Designing a minibinder against a RidA family protein

The target is a RidA family protein from an unclassified Pseudonocardia, and the sequence used here may represent just one domain of it.

Target sequence: MERISVNPVTWSQPMGFDQAVVVSGAGRTVYCSGQTAMSADGAPLHDGDLPAQLATSLDNLEGVLVAAGTGLAGLVRLTVYATDVDALLEHYGVLAARLGAAGVAPATTVLGVTRLAVPGQLVELEGTAAM

The binder is a 68-residue miniprotein that meets the target with two helices.

Starting design: SMDEQLKAALRMIEHQYKLFVRRVKAILEDKKLSGKEKAKAIKKSLKDMLGGLSFYIDVIIKVLKENQ

A model of the two together, with the target as the first chain:
């Protein structure tokens, strides 16, 4: 598998995301369900605590990716759903640090939603990986 | 380019400051909050703003080091 970062403009690279990612070659693609701050038993965690919910959502996303045979380093696409985008952007460093430690810069979208499916969830991560 | 990267980080820094000012104004105007609750909310807003600011300052420093 070959992965190519595409940045006709470069402003996003030091913030930890590429403008596009091209994947070519025979391989496997992992489409993850949205990940939120849920315990293994399906209980919501960290009510009212966005940075803790973001960190836990990243742990859950990583867990799913590892179970699928890859890790955060395999991410090619990430969509971040937040109920308060301004608050999410204040804590973007949590996301950027985890992706940076994994050496990955997925094509990333951050957008606001009215609410998430489980009451009290403030952020949800939708990942796609290739390997 | 370095200029594009620095401008983008500076815009995010400006956003963090403007958001903080907007939140402090809203907290001070909220008649449902006690003075103690207002102080607590302002302290949380400051902590959040400093976290966001710190990240984009680190971005600027990283860009400057990569273009030394």
């Amino acid at each position: 598998m070959e992965r190519i970062s595409v940045n006709p403009v470069t402003w996003s690279q030091p913030m930890g995301f590429d403008q596009a990612v091209v994947v070519s070659g025979a391989g496997r693609t992992v489409y993850c369900s949205g990940q939120t701050a849920m315990s293994a038993d399906g209980a919501p965690l960290h009510d009212g605590d966005l940075p803790a919910q973001l960190a836990t959502s990243l742990d859950n996303l990583e867990g799913v990716l590892v179970a699928a045979g890859t890790g955060l380093a395999g991410l090619v696409r990430l969509t971040v759903y937040a109920t308060d985008v301004d608050a999410l952007l204040e804590h973007y460093g949590v996301l950027a640090a985890r992706l940076g430690a994994a050496g990955v810069a997925p094509a990333t979208t951050v957008l606001g939603v009215t609410r998430l499916a489980v009451p009290g969830q403030l952020v949800e991560l939708e990942g796609t990986a290739a390997m | 380019s370095m200029d594009e990267q620095l401008k983008a980080a500076l815009r995010m820094i400006e956003h963090q400051y403007k958001l903080f000012v907007r939140r402090v104004k809203a907290i001070l105007e909220d008649k449902k909050l006690s003075g103690k609750e207002k102080a607590k909310a302002i302290k949380k807003s400051l902590k959040d703003m400093l976290g966001g600011l710190s990240f984009y300052i680190d971005v600027i420093i990283k860009v400057l080091k990569e273009n030394q």

The site is formed by two stretches of the target. One runs from the loop residues V9, T10 and W11 into a helical segment holding Q13, P14 and M15. The other begins with D84, in a loop, and continues along a helix through the acidic D86 and E90 to H91, Y92, G93 and A96.

All structures and outcomes below come from computational prediction, not measurement, and real binding could differ. Each candidate is made from, and compared with, the best design so far, called the parent. Mutations are always in the binder.

1. The first candidate carries F55V in the binder's second helix, where the phenylalanine ring lies against target Y92, G93 and A96. Predicted affinity is much lower, and the starting design stays as the parent. The variant cannot be placed on the target with confidence. Glycine and alanine leave a shallow surface on a helix that a broad ring can cover, and valine is probably too short to do so.

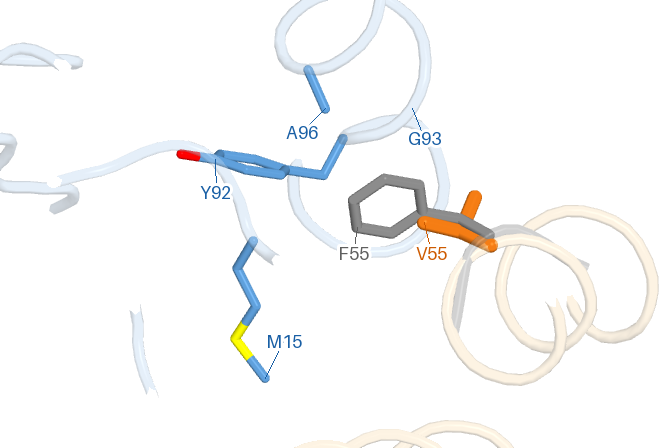
F55V is shown near target M15, Y92, G93 and A96, with the old side chain in gray, the new one in orange and target residues in blue. These views use one predicted model apiece and draw its polar contacts as dashes; some don't hold up in repeat predictions, and the text doesn't count them.

2. R22Y replaces an arginine in the first helix that only grazes target D86. The mutation is predicted to impair binding, so it is dropped. The tyrosine makes no consistent contact with the target, although binder M12 now rests against target L89. Charges attract even without close contact, so losing a positive charge beside this acidic patch may account for the result.

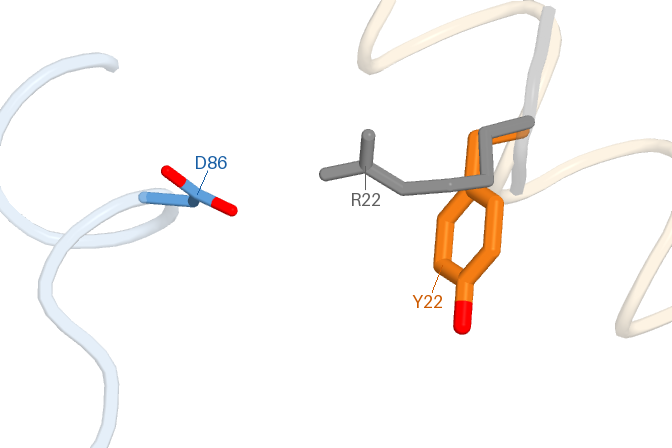
R22Y is shown beside target D86.

3. Binder D48, in the second helix, hydrogen-bonds to and packs against target H91, while sitting close to the like charge of target E90. This candidate makes it neutral with D48N. Predicted affinity is essentially unchanged, and the parent is retained. The asparagine leans on E90 and gives up the contacts with H91. Relief from charge repulsion may roughly cancel the loss of those contacts.

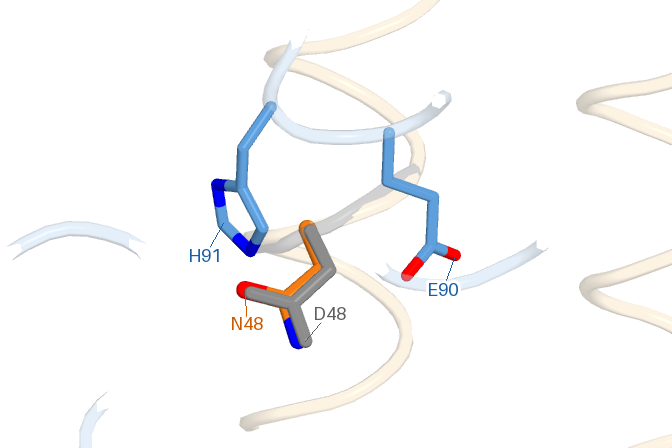
D48N is shown with target E90 and H91.

4. D48E keeps the negative charge of the aspartate next to target H91 and E90 but lengthens the side chain by one carbon. Predicted affinity decreases sharply, and the mutation is discarded. No reliable binding arrangement emerges. Since the similarly sized asparagine is tolerated, a likely explanation is that the extra length crowds the site or pushes the charge toward E90.

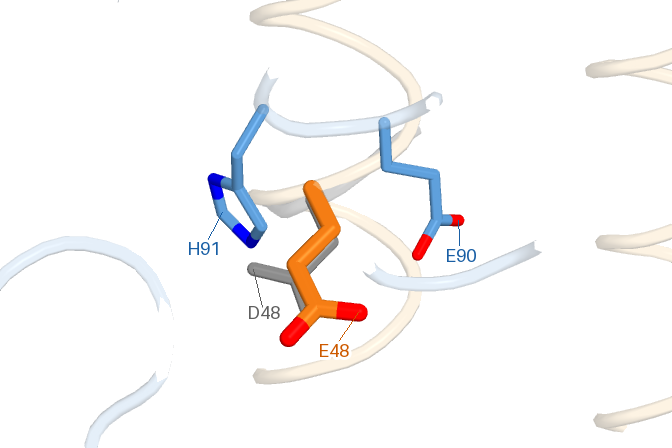
D48E, superimposed on the parent's pose, is shown with target E90 and H91.

5. D48Y exchanges the same aspartate, the partner of target H91, for an uncharged aromatic residue. The predicted effect is strongly negative, and the parent stands. Again the binder's position on the target is uncertain. Tyrosine removes the like charge just as asparagine does, so its bulk is the probable problem. Together, the three substitutions suggest that position 48 has room only for a short side chain.

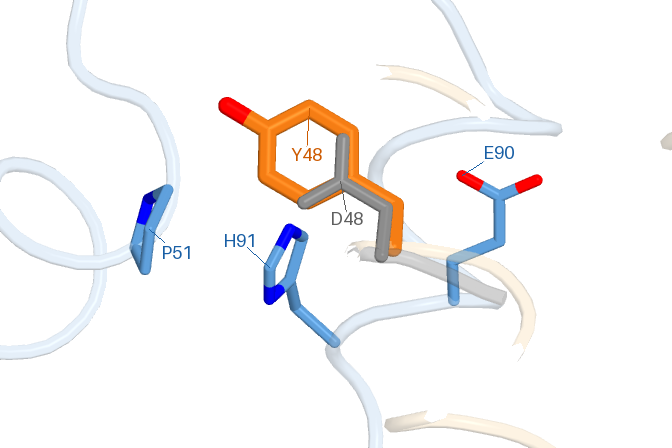
D48Y is shown among target P51, E90 and H91.

6. F55M puts a long, flexible, nonpolar side chain in place of the ring that covers target Y92, G93 and A96. Predicted affinity is lower, though the drop is smaller than with valine, and F55 is kept. The modelled complex is too uncertain for its contacts to be read. Methionine may supply some of the reach that valine lacks while still missing the flat, rigid face of phenylalanine.

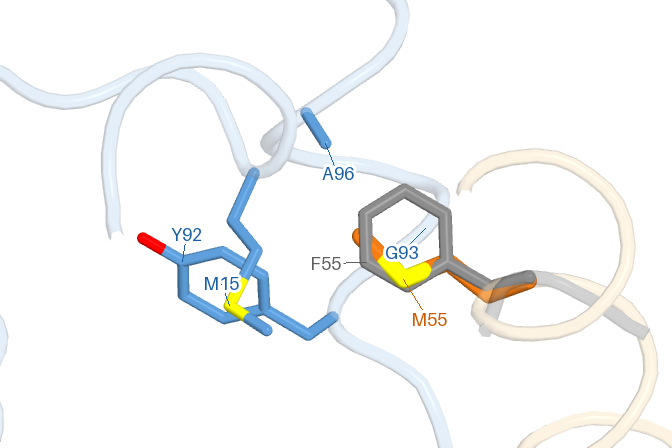
F55M is shown near target M15, Y92, G93 and A96.

7. Binder R23, in the first helix, forms salt bridges with target D84 and E90, and this candidate carries R23H. The change is predicted to impair binding and is not carried forward. The histidine merely brushes E90, and the salt bridges are gone. Being shorter than arginine and mostly uncharged at neutral pH, it is probably unable to link these acidic groups.

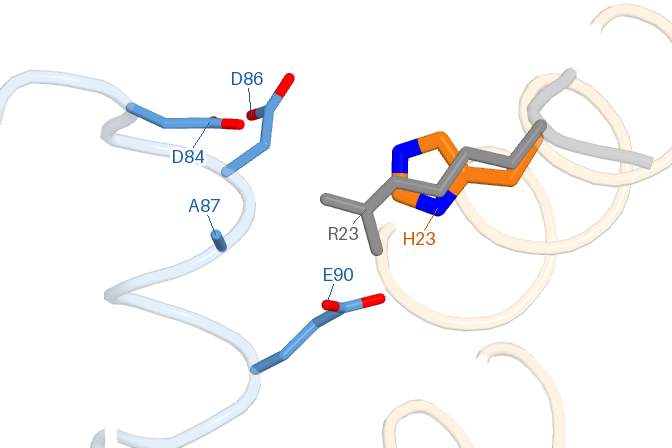
R23H is shown facing target D84, D86, A87 and E90.

8. Q5N and Y56G are introduced together. Binder Q5, early in the first helix, hydrogen-bonds to the backbone of target T10 and touches P14, while Y56, in the second helix, rests on target M15. Predicted affinity decreases greatly, leaving the parent in place. The prediction settles on no dependable pose. Asparagine may fall short of the T10 backbone, and glycine both removes the packing on M15 and tends to destabilize helices, but their effects cannot be separated here.

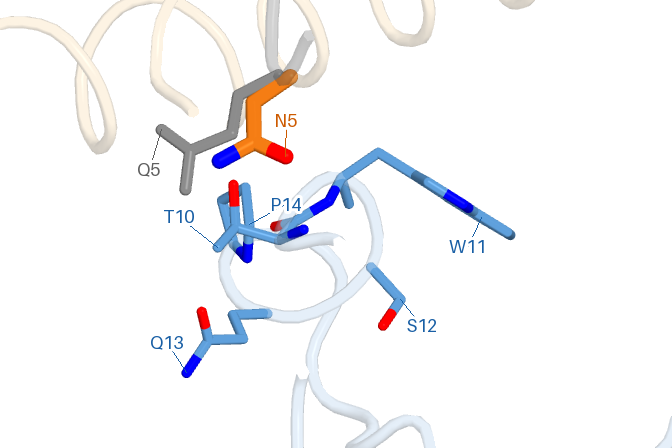
Q5N, laid onto the parent's pose, is shown with target T10, W11, S12, Q13 and P14.

9. L19H alters a first-helix leucine that lies against target D86 and E90. Predicted affinity is far lower, so the mutation is set aside. There is no trustworthy pose from which to read new contacts. Acidic neighbors might seem to invite a polar residue, but their side chains also contain nonpolar carbon atoms. Leucine probably fits against these in a way that the stiff, polar histidine ring cannot.

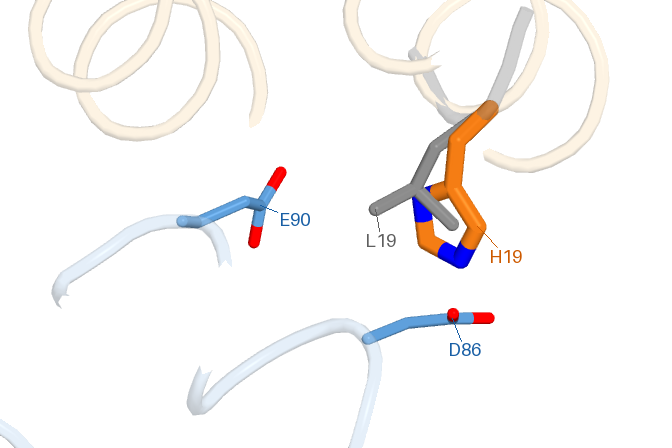
L19H, overlaid on the parent's pose, is shown with target D86 and E90.

10. This candidate combines R23K, at the arginine paired with target D84 and E90, and G52P, at a second-helix glycine whose backbone hydrogen-bonds to the backbone of E90. The pair is predicted to impair binding severely, and neither mutation is kept. The binder's placement becomes unreliable. Proline has no backbone NH and usually distorts a helix, while lysine keeps the charge but lacks arginine's broad hydrogen-bonding tip. Either could contribute, so this does not tell us whether lysine alone would serve.

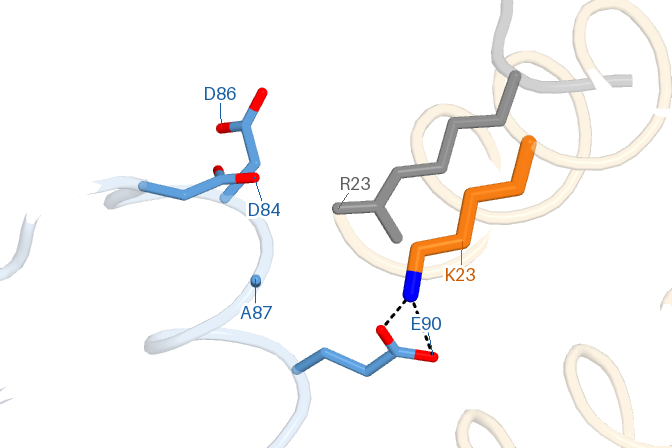
R23K is shown near target D84, D86, A87 and E90.

11. F55H and V59I lie one turn apart in the second helix, where F55 covers target Y92, G93 and A96 and V59 touches target P14. The predicted effect is negative, and the parent is unchanged. H55 contacts only G93, whereas I59 reaches M15 as well as P14. The reduced coverage by a smaller, more polar ring is a plausible cause, in line with the other changes at position 55, but the effect of I59 by itself is unknown.

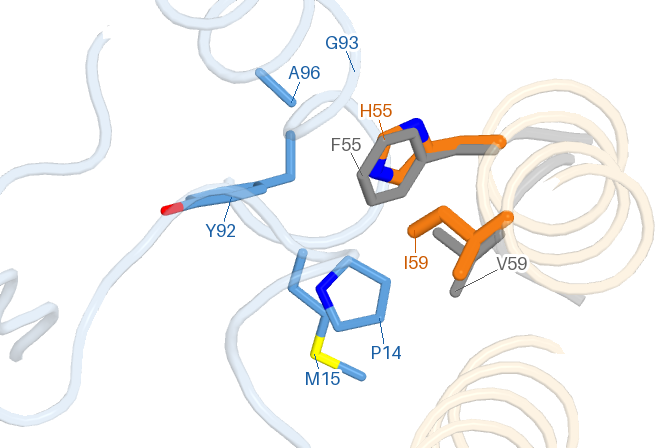
F55H and V59I are shown with target P14, M15, Y92, G93 and A96.

12. Q16L replaces a first-helix glutamine that lies against target E90. Predicted affinity increases, and this candidate becomes the parent. The leucine still packs against E90, and binder M12 gains a contact with target L89. A nonpolar residue that favors helices may fit better here and steady the neighboring turn. The M12 contact is unlikely to be the whole explanation, because it also appears with R22Y, where predicted affinity falls.

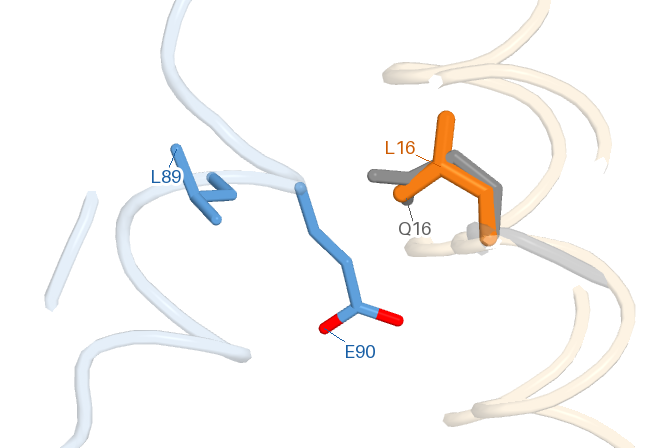
Q16L is shown beside target L89 and E90.

13. On the parent carrying L16, E4R and R23Q are made together in the first helix. Binder E4 hydrogen-bonds to target T10, and R23 pairs with target D84 and E90. Predicted affinity is much lower, and both mutations are dropped. No convincing pose is found. Neutral glutamine cannot form salt bridges, which would fit the result with R23H, though reversing the charge at position 4 may also disturb the contact with T10.

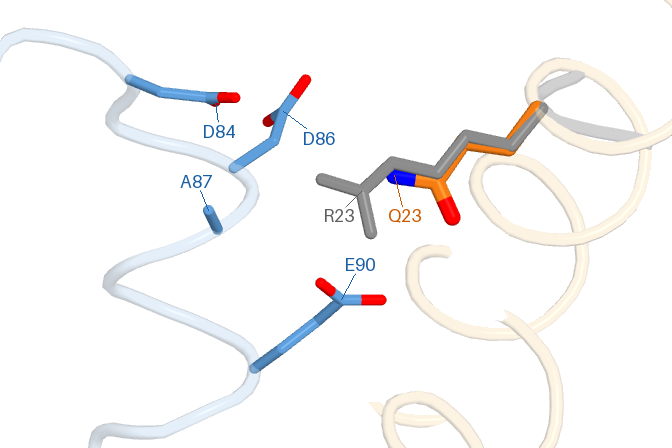
R23Q, placed on the parent's pose, is shown with target D84, D86, A87 and E90.

14. E4L and Q5F make two adjacent polar residues hydrophobic. In the parent both hydrogen-bond to target T10, and Q5 also touches P14. The predicted effect is strongly negative, so neither is adopted. L4 has no lasting contact with the target, while F5 lies against W11 and P14. Elsewhere, binder F55 gains target M15, and binder Y56 hydrogen-bonds to the backbone of target L89. However, binder S1 loses its backbone hydrogen bond to T10, binder A8 leaves W11, and binder R23 parts from D84. Such widespread changes suggest that the binder shifts without its polar hold on T10, and that the new packing does not compensate.

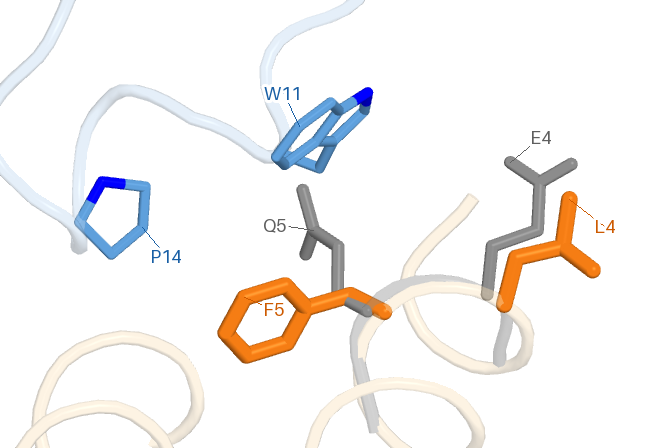
Q5F and E4L are shown near target W11 and P14, with the parent binder laid onto the new pose.

15. L19V shortens the leucine that meets target D86 and E90, and Y56F removes the hydroxyl from the ring resting on target M15. Together they are predicted to improve binding, and the candidate, which also carries L16, becomes the parent. V19 touches D86 but no longer E90, and F56 remains on M15. These contacts do not obviously explain the gain. A smaller residue may let the helix settle closer, or a less polar ring may suit methionine better, but neither mutation is tested alone.

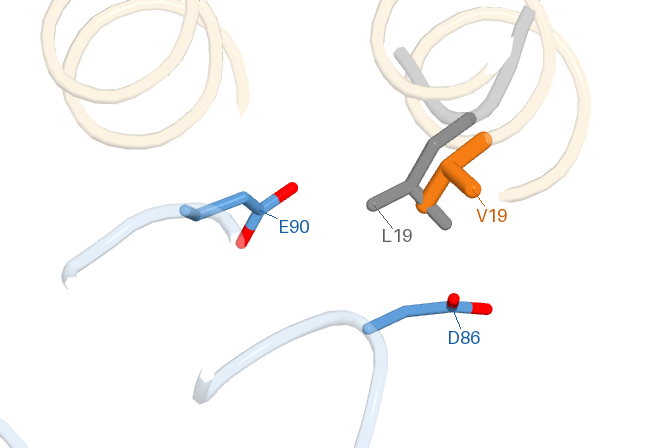
L19V is shown with target D86 and E90.

16. A8I enlarges the first-helix alanine that touches target W11, and F55N puts a small polar residue in place of the ring over target Y92, G93 and A96. Predicted affinity decreases, and the parent is kept. I8 contacts both W11 and M15, while N55 retains only G93. As with F55H and V59I, extra contact with M15 probably fails to make up for lost coverage at position 55, although A8I could carry a cost of its own.

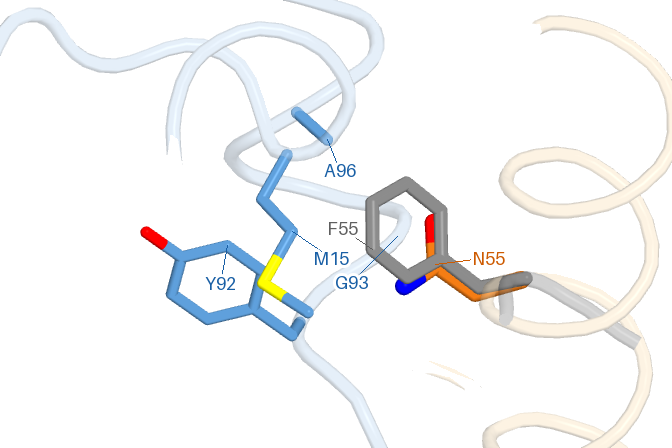
F55N is shown near target M15, Y92, G93 and A96.

17. R23E reverses the charge of the binder residue that bridges target D84 and E90. Predicted affinity is far lower, and the arginine stays. The complex can no longer be modelled with confidence. Glutamate probably turns attraction into repulsion, which would explain why the predicted loss is larger than with the mostly neutral histidine, albeit on a different parent.

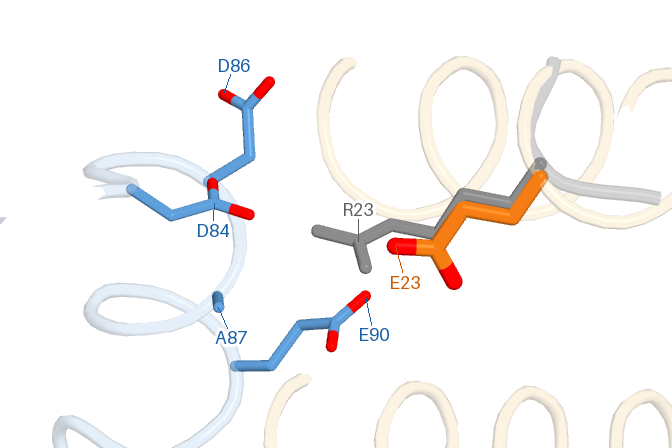
R23E is shown facing target D84, D86, A87 and E90.

The best design overall is candidate 15, which carries Q16L, L19V and Y56F. Its predicted affinity is much higher than that of the starting design, and its interface is modelled with confidence.

Final design: SMDEQLKAALRMIEHLYKVFVRRVKAILEDKKLSGKEKAKAIKKSLKDMLGGLSFFIDVIIKVLKENQ

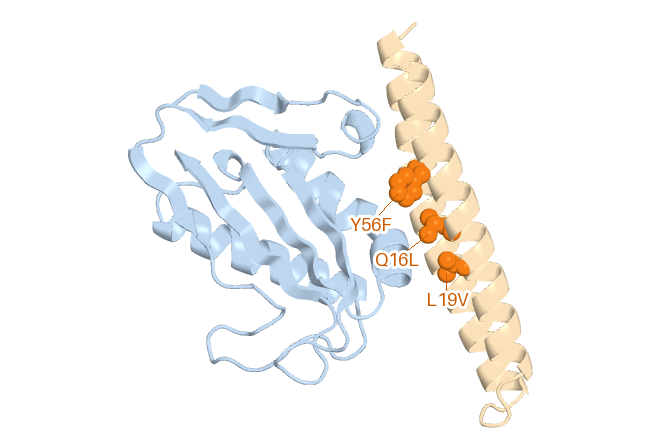
The final complex is shown with the target in pale blue, the binder in pale orange and the side chains that differ from the start as orange spheres.

Against the target's acidic patch, the predictions favor positive charge. Binder R23 pairs with target D84 and E90, and in the final design binder R22 forms a salt bridge with D86, to which binder H15 also hydrogen-bonds. Nearby they favor aliphatic side chains, with leucine at binder position 16, valine at 19 (seen only together with F56) and M12 against target L89. Position 48, by target H91 and E90, appears to need a short residue, either aspartate or asparagine, while binder G52 meets the backbone of E90.

For the nonpolar surfaces, the predictions favor phenylalanine at binder position 55, covering target Y92, G93 and A96. Binder F56 and V59 lie on target M15, V59 and V63 on P14, and A8 on W11. At the edge of the site, binder S1, E4 and Q5 hydrogen-bond to target T10, and keeping this polar group is favored, although E4 and Q5 are only changed in paired mutations.

The changes to avoid, according to the predictions, are removing the charge at 22, removing or reversing it at 23, a longer or bulkier residue at 48, histidine at 19, and smaller, more polar or nonaromatic residues at 55. Proline at 52, glycine at 56 and hydrophobic residues at 4 and 5 are also suspect, on the weaker evidence of combined mutations.